# Nanobody swaps against a TrkA family potassium uptake protein

The target is a TrkA family potassium uptake protein, or possibly one domain of it, from the Terrabacteria group.

Target sequence: MSQSLYILVVGCGRLGAALANRLSQLGHSVVVVDINEAAFRALSSDFGGFQQVGDAAELSVLRQADIHRADALLAVTGEDTLNLMVAQVARMVFQVSYRYRLADSLWIFVAR

Starting nanobody: EVQLVESGGGLVQAGGSLRLSCVASGIDIEDSRMAWYRQPPGNERDWVATIYGEKINYADSVKGRFTVSRDNAKNTLYLQMNSLEPEDTATYYCWDLWYRIWGQGTLVTVSS

Modelled complex:
């Protein structure tokens, strides 16, 4: 089996769902977090990952998503302030070492 | 040491039923994010179902026919497969997200 990564997607809007669906199709383990359970309707019926309802601003929500074991984190909530907060928590509290910015509202962190 | 051991596979006629077991050691399945996958002969591994806590999700191709359950006292995950079809022929694997481990698999063959 090719290398399977654990990827945490924070935000399940249009972009988050598209990323989660594609990453799952590529064989990665995906956990998607959104405060609004209805947002998960955007996930494909063949999405093989896990859904978690919760406020990503809360440390307990990120801990329940096993952020410390994530190979990558995508902060894609559509709210720049929340994305930045999640990015800081990932870096400072859970020692996720790398980040990549693809766009103003998208942050990717890759753990080493 | 963490191990997952699948069993219960075999040959069954179309329309029949089988129950697969995944006995886990070294982890507590009650608190784990676990999944069933299957690999048809000559094809890539396909997602079947996920379980975490009380949340269980199924691929469309098995929804209504397959049921996931667990026995926490035996630390065992089950896949009850009903109304089996020849396309369900595959090696079935259980998977644990935390340790990213697979079992050795159990072969299910559905004859027409």
């Amino acid at each position: 089996m090719s290398q399977s990564l654990y990827i945490l997607v924070v935000g399940c809007g249009r972009l988050g769902a598209a990323l989660a669906n594609r990453l799952s199709q590529l064989g990665h383990s995906v956990v998607v977090v959104d405060i609004n359970e209805a947002a998960f309707r955007a996930l494909s019926s063949d999405f093989g990952g896990f859904q978690q309802v919760g406020d990503a601003a809360e440390l307990s929500v990120l801990r329940q998503a096993d952020i410390h074991r994530a190979d990558a984190l995508l902060a894609v909530t559509g709210e720049d302030t929340l994305n930045l907060m999640v990015a800081q928590v990932a870096r400072m509290v859970f020692q996720v070492s790398y980040r990549y910015r693809l766009a103003d509202s998208l942050w990717i962190f890759v753990a080493r | 040491e963490v191990q997952l051991v699948e069993s219960g596979g075999g040959l069954v006629q179309a329309g029949g039923s089988l129950r697969l077991s995944c006995v886990a050691s070294g982890i507590d399945i009650e608190d784990s994010r676990m999944a069933w996958y299957r690999q048809p002969p000559g094809n890539e591994r396909d997602w079947v179902a996920t379980i975490y806590g009380e949340k269980i999700n199924y691929a469309d191709s098995v929804k209504g026919r397959f049921t996931v359950s667990r026995d926490n006292a035996k630390n065992t995950l089950y896949l009850q497969m009903n109304s089996l079809e020849p396309e369900d022929t595959a090696t079935y694997y259980c998977w644990d997200l935390w340790y990213r481990i697979w079992g050795q698999g159990t072969l299910v063959t559905v004859s027409s």

All structures and outcomes here come from computation, not experiment. Residues are numbered sequentially along each chain, rather than by an antibody scheme.

The binder's Arg33, Thr50, Tyr52 and Leu97 gather around target Phe50, on a strand. Framework Trp47 lies against the target's Asp46–Gly48 loop, while CDR3 reaches target Asp66, Arg69 and Asp71. This design is the first lead, and each mutant is made from the current lead and compared with it.

## Y52H and W98R

In CDR2, Tyr52 packs on target Phe50; in CDR3, Trp98 rests on target Asp66, His68 and Arg69. What do histidine and arginine do here?

Prediction: Computed binding goes up sharply, and this mutant becomes the current lead. His52 only grazes Phe50. Arg98 forms a salt bridge with Asp66, while binder Arg33 loses its own. Arg98 also packs on Arg69 and makes a backbone hydrogen bond to it, despite their like charges. The new polar contacts may help, but neither swap is tested alone.

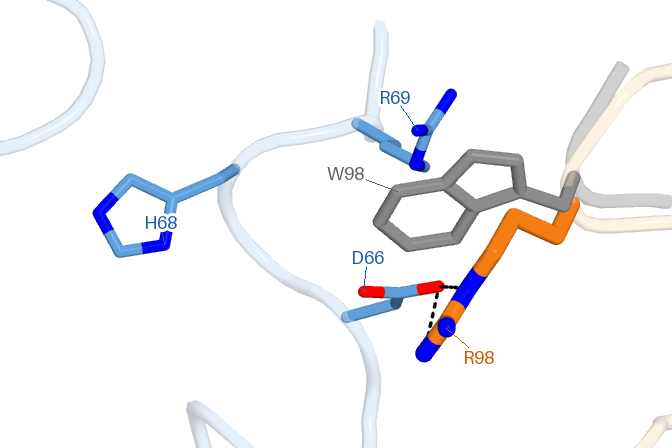
W98R beside target Asp66, His68 and Arg69, with the old side chain gray, the new one orange and target residues blue. Throughout, dashed lines are the polar contacts of just the one model drawn; a bond that most other predictions lack is treated as absent in the text.

## H52Y and N57F

CDR2's His52 and Asn57 brush target Phe50 and Gln51, respectively. How do two larger aromatics fare?

Prediction: Predicted affinity falls steeply, and no reliable pose emerges. Tyr52 is accommodated in the starting design, so suspicion leans toward Phe57 or the combination.

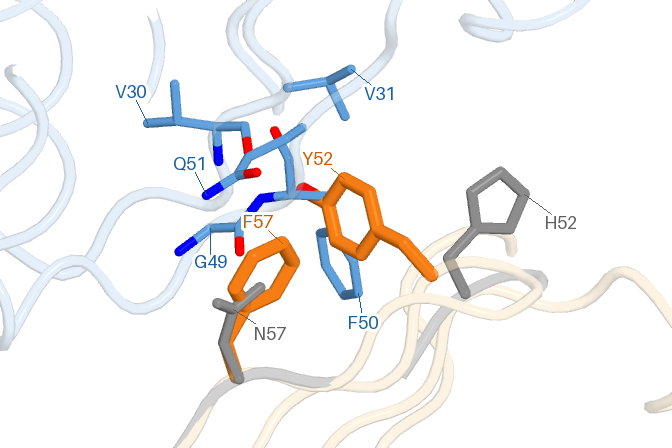
H52Y and N57F overlaid on the lead's pose, near target Phe50 and Gln51.

## N57T and L97F

Asn57 skims target Gln51, while CDR3's Leu97 packs on target Tyr6 and Phe50. What follows from threonine and phenylalanine?

Prediction: The pair is predicted to be very harmful, leaving the binder's placement uncertain. A rigid ring may not fit where leucine does, though Thr57 could contribute.

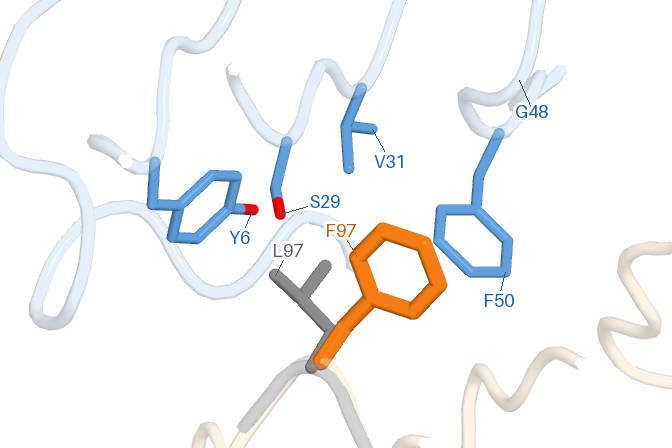
L97F overlaid on the lead's pose, near target Tyr6, Val31 and Phe50.

## R33L and I51V

CDR1's Arg33 packs on target Val31 and Phe50 and hydrogen-bonds to Gln52 and the Gln64 backbone. Binder Ile51 hardly reaches Phe50. What happens with leucine and valine?

Prediction: The mutant underperforms badly in silico, with no dependable pose. Leucine's side chain cannot make arginine's hydrogen bonds, a likelier cause than the small trim at 51.

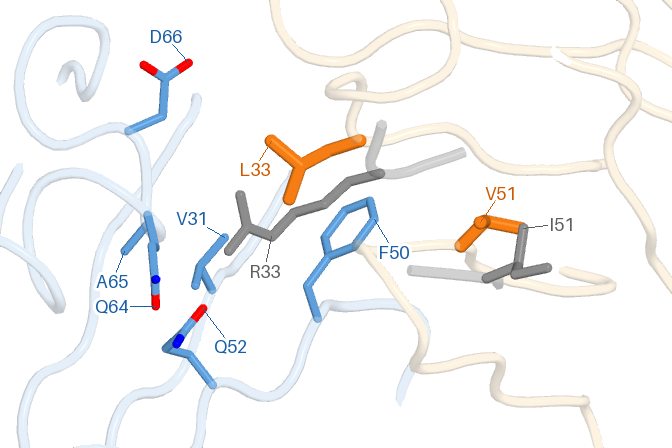
R33L and I51V with target Val31, Phe50, Gln52 and Gln64.

## I56T and Y99G

CDR2's Ile56 has no steady target contact, and CDR3's Tyr99 just brushes target Arg69. Does shrinking them matter?

Prediction: Computed binding goes down a long way. Neither new residue touches the target steadily, and binder Trp95 gains a hydrogen bond to target Ser29. These contacts do not explain the loss.

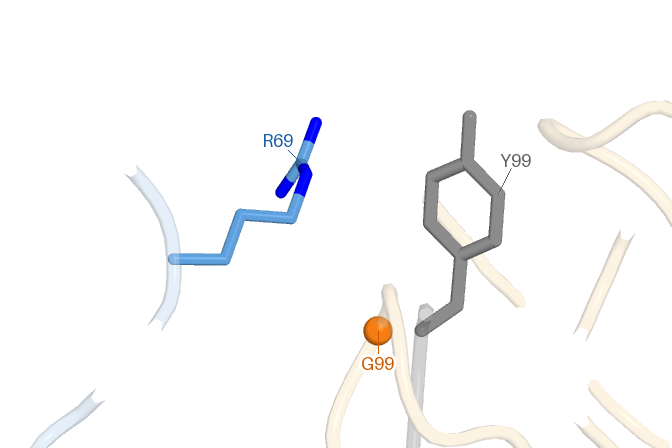
Y99G near target Arg69.

## M34L and L97Y

CDR1's Met34 grazes target Phe50, and Leu97 sits against target Tyr6 and Phe50. How do leucine and tyrosine compare?

Prediction: They are expected to reduce affinity greatly, and the pose becomes uncertain. Tyrosine may crowd the site at 97, although Leu34 could also disturb the binder's core.

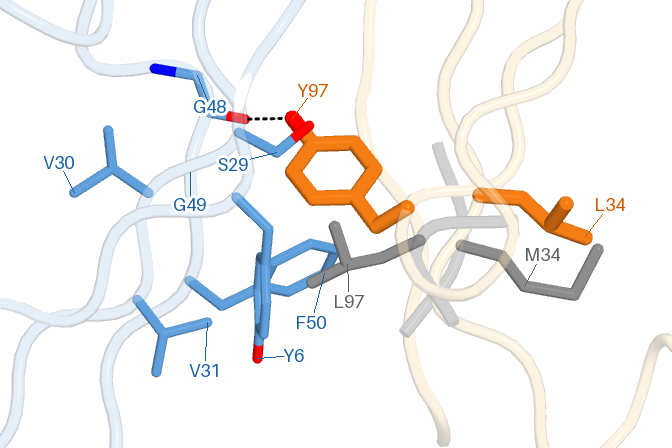
L97Y and M34L with target Tyr6, Val31 and Phe50.

## Y99E and R100E

Tyr99 lightly touches target Arg69. Its neighbor Arg100 hydrogen-bonds to the Arg69 backbone and forms a salt bridge with target Asp71. What do two glutamates bring?

Prediction: Predicted affinity falls heavily, with no convincing pose. Glu100 would face Asp71 with a like charge, plausibly turning attraction into repulsion.

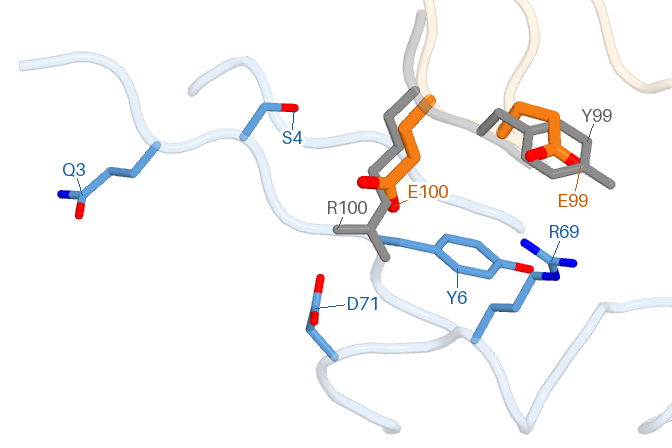
R100E and Y99E near target Arg69 and Asp71.

## N57P and L97F

Asn57 lies at the fringe by target Gln51, and Leu97 contacts target Tyr6 and Phe50. What if proline accompanies the phenylalanine?

Prediction: This mutant strongly underperforms in silico and has no trustworthy placement. Proline may strain the CDR2 backbone, adding to any crowding at 97.

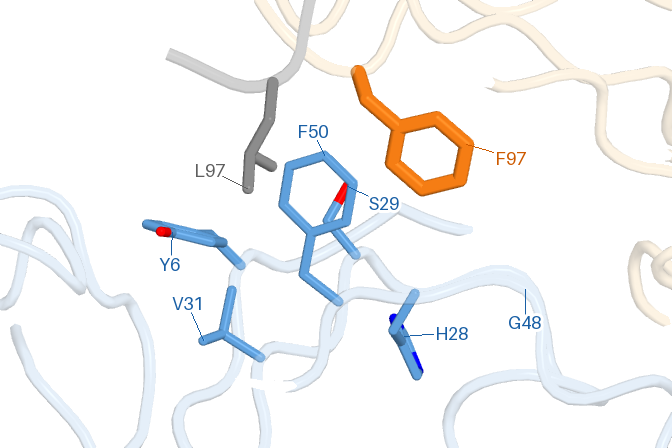
L97F with target Tyr6, Ser29, Val31 and Phe50.

## R33W and W95S

Arg33 spans target Val31, Phe50, Gln52 and Gln64, while CDR3's Trp95 grazes target Ser29. What comes of gaining one tryptophan and losing another?

Prediction: The swaps are predicted to be highly harmful, and no clear pose results. Trp33 probably cannot reproduce arginine's polar reach, and Ser95 may leave CDR3 less supported.

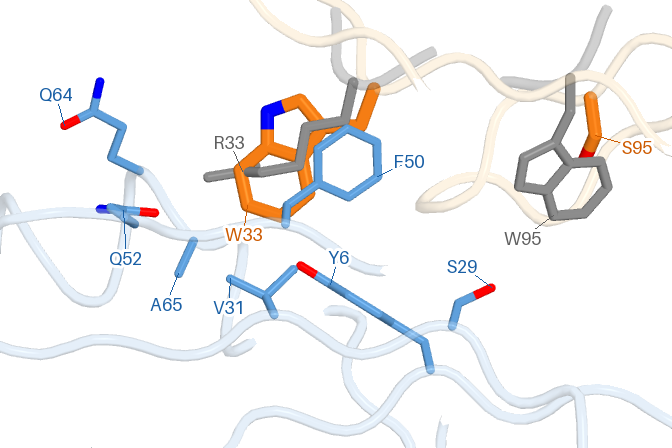
R33W and W95S with target Ser29, Val31, Phe50 and Gln52.

## N57L and L97F

Asn57 has slight contact with target Gln51, and Leu97 packs against target Tyr6 and Phe50. How does a more hydrophobic pair do?

Prediction: Computed binding goes down sharply, again without a reliable pose. Phe97 is the recurring suspect, but Asn57 has been replaced alongside it each time.

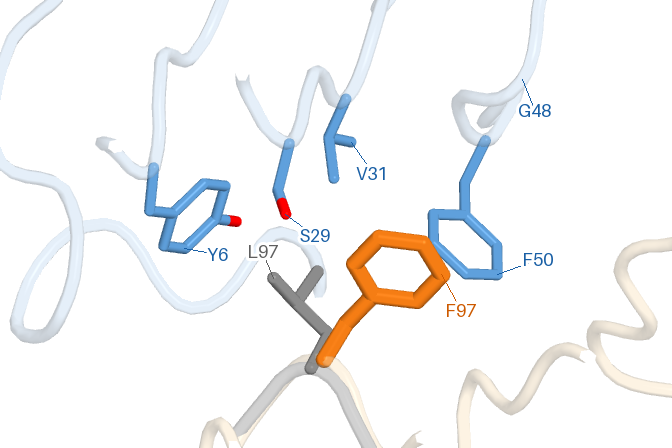
L97F overlaid on the lead's pose, beside target Tyr6, Val31 and Phe50.

## Y58E and L97P

Binder Tyr58 brushes target Ser45, and Leu97 touches both target Tyr6 and Phe50. What do glutamate and proline change?

Prediction: A large fall in affinity is expected. Glu58 makes no steady contact, and Pro97 keeps only Phe50. Target Asp66 switches from Arg98 to Arg33, while binder Trp95 and Tyr99 gain hydrogen bonds to target Ser29 and Arg69. Lost Tyr6 packing or a constrained CDR3 may outweigh those gains.

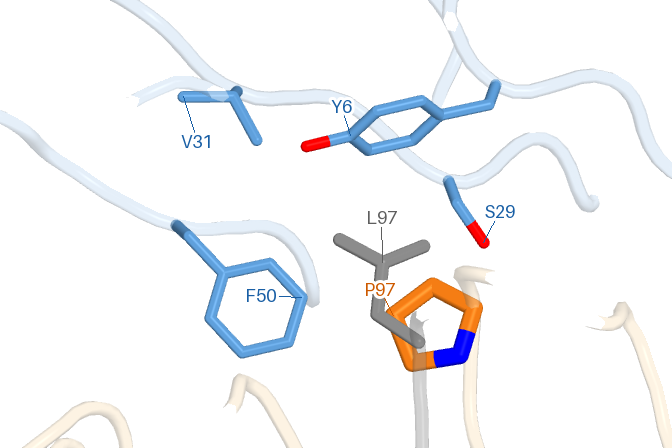
L97P with target Tyr6, Val31 and Phe50.

## R33Q and R100Y

Arg33 hydrogen-bonds to target Gln52 and Gln64, and Arg100 engages target Arg69 and Asp71. Can neutral polar residues stand in?

Prediction: Predicted affinity falls drastically, and the pose is unresolved. Glutamine has a shorter reach and tyrosine cannot form the Asp71 salt bridge, so either could be responsible.

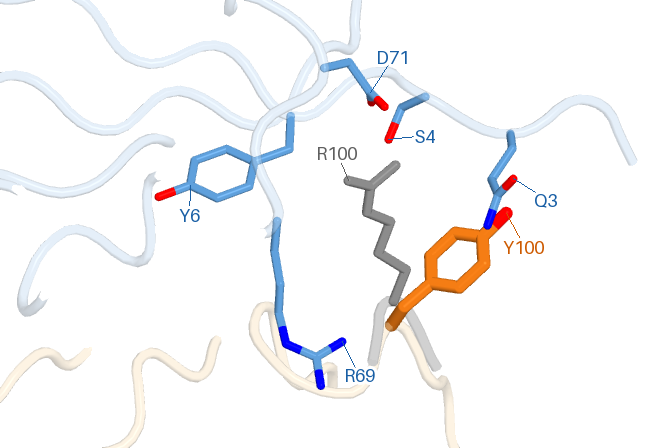
R100Y overlaid on the lead's pose, near target Arg69 and Asp71.

## Y99G and R100K

Tyr99 skims target Arg69, while Arg100 bonds to that residue's backbone and pairs with target Asp71. What is the effect of glycine and lysine?

Prediction: The mutant underperforms in silico, though less severely than the earlier losses. Gly99 still grazes Arg69. Lys100 keeps both of arginine's bonds and packs on Arg69. Binder Arg33 regains target Asp66, and Trp95 bonds to target Ser29. Retaining the charge may limit the damage, but the contacts do not account for the decline.

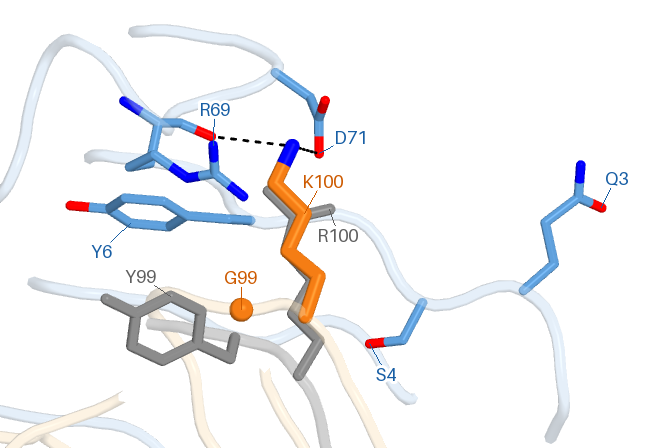
R100K and Y99G near target Arg69 and Asp71.

## N57D and L97F

Asn57 grazes target Gln51, and Leu97 nestles against target Tyr6 and Phe50. What if phenylalanine comes with aspartate, which is close to asparagine in shape?

Prediction: The pair is expected to reduce affinity severely, with no settled pose. Four different partners now give Phe97 the same outcome, suggesting a poor fit, though a need for Asn57 remains possible.

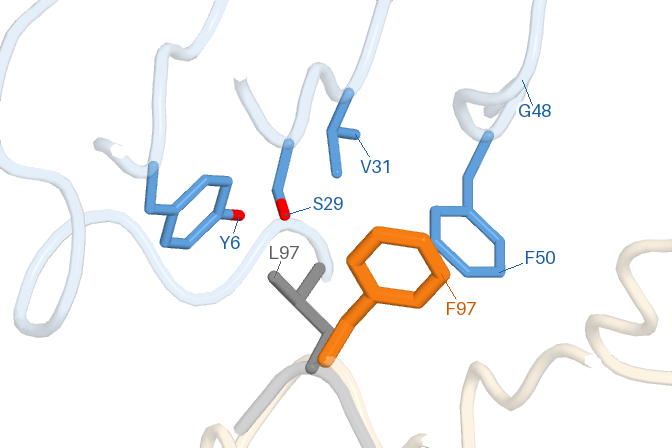
L97F overlaid on the lead's pose, with target Tyr6, Ser29 and Phe50.

## R33L and T50Y

Arg33 and CDR2's Thr50 both pack on target Phe50, with Arg33 also bonding to target Gln52 and Gln64. Do leucine and tyrosine suit this patch?

Prediction: Computed binding goes down steeply, and the binder cannot be placed reliably. Leu33 gives up the side-chain hydrogen bonds, and Tyr50 may be too bulky.

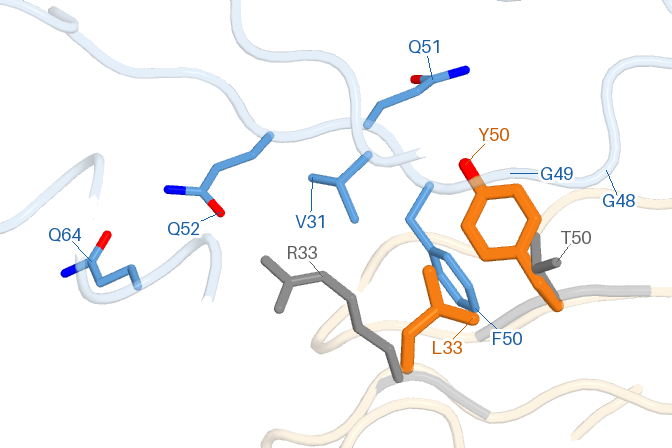
R33L and T50Y overlaid on the lead's pose, near target Phe50, Gln52 and Gln64.

## R98F and Y99G

Arg98 pairs with target Asp66 and lies against the like-charged Arg69, which Tyr99 brushes. How do phenylalanine and glycine fare?

Prediction: They are expected to enhance affinity, and this mutant becomes the current lead. Phe98 packs on target Tyr6, Asp66 and Arg69, while Gly99 grazes Ser4. Binder Arg33 recovers its Asp66 salt bridge, and Trp95 packs on Ser4 and bonds to target Ser29. Arg100 loses its bond to the Arg69 backbone, and binder Asp60 no longer sits near the like-charged target Asp46.

Added packing and relief of repulsion may explain the gain. Gly99 also appears in two losing mutants, which hints at Phe98 or the pairing without isolating either.

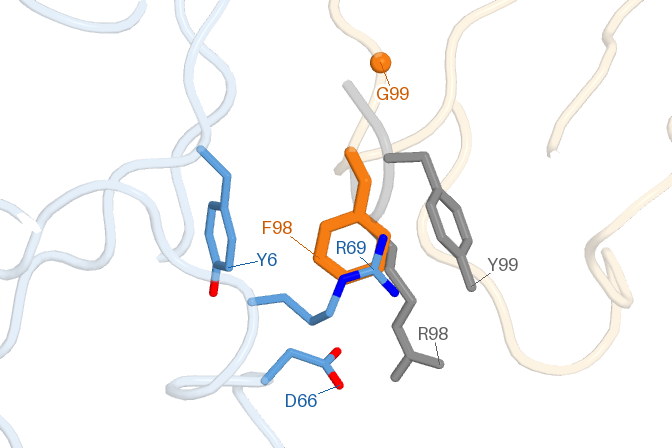
R98F and Y99G near target Tyr6, Asp66 and Arg69, with the earlier binder overlaid on the mutant's pose.

## T50Y and G99Q

Binder Thr50 packs on target Phe50, and Gly99 just reaches target Ser4. What do larger side chains do?

Prediction: This pair is predicted to be very harmful, yielding no credible pose. Both Tyr50 mutants lose their placement, consistent with crowding, although Gln99 may also reshape CDR3.

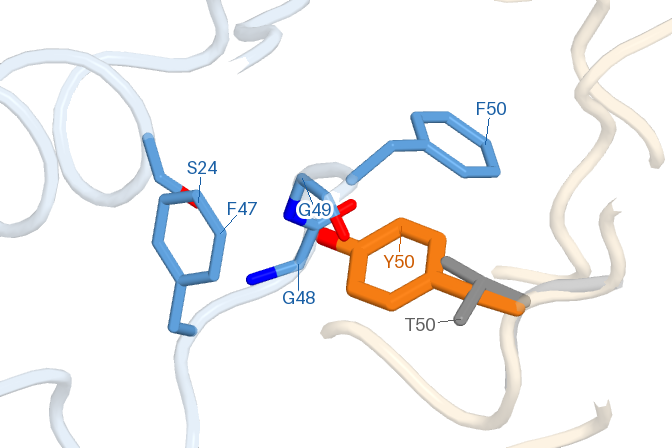
T50Y overlaid on the lead's pose, near target Phe47, Gly48, Gly49 and Phe50.

## What this target wants from a binder

The best design is the R98F and Y99G mutant, which differs from the start by Y52H, W98F and Y99G. It far outperforms the start in silico, and its interface is modelled with confidence.

Final nanobody: EVQLVESGGGLVQAGGSLRLSCVASGIDIEDSRMAWYRQPPGNERDWVATIHGEKINYADSVKGRFTVSRDNAKNTLYLQMNSLEPEDTATYYCWDLFGRIWGQGTLVTVSS

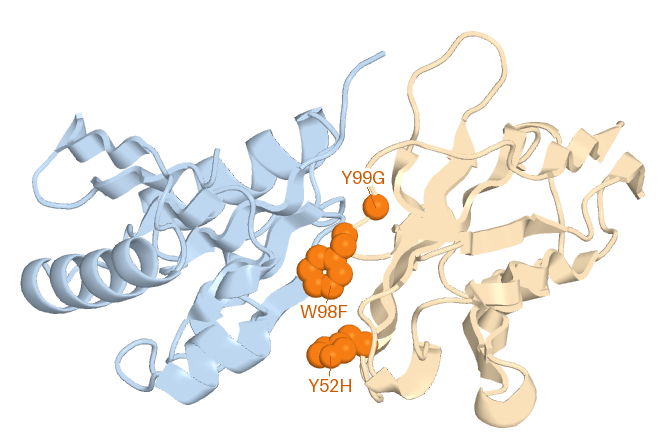
The whole final complex, with the target pale blue, the binder pale orange and side chains that differ from the start as orange spheres.

The predictions favor compact packing around target Phe50, from binder Thr50, His52 and Leu97, with leucine also reaching target Tyr6 and Val31. They favor phenylalanine at 98, against target Tyr6, Asp66 and Arg69, together with glycine at 99.

They also favor two arginines. Arg33 combines packing, hydrogen bonds to target Gln52 and Gln64, and a salt bridge to Asp66. Arg100 pairs with target Asp71, and its backbone bonds to that of Ser4. Binder Trp47 covers the target's Asp46–Gly48 loop, and Trp95 meets target Ser4 and Ser29.

Since swaps always come in pairs, the warnings are inferences. The predictions argue against aromatics or proline at 97, tyrosine at 50, replacing Arg33 or Asn57, and removing the positive charge at 100.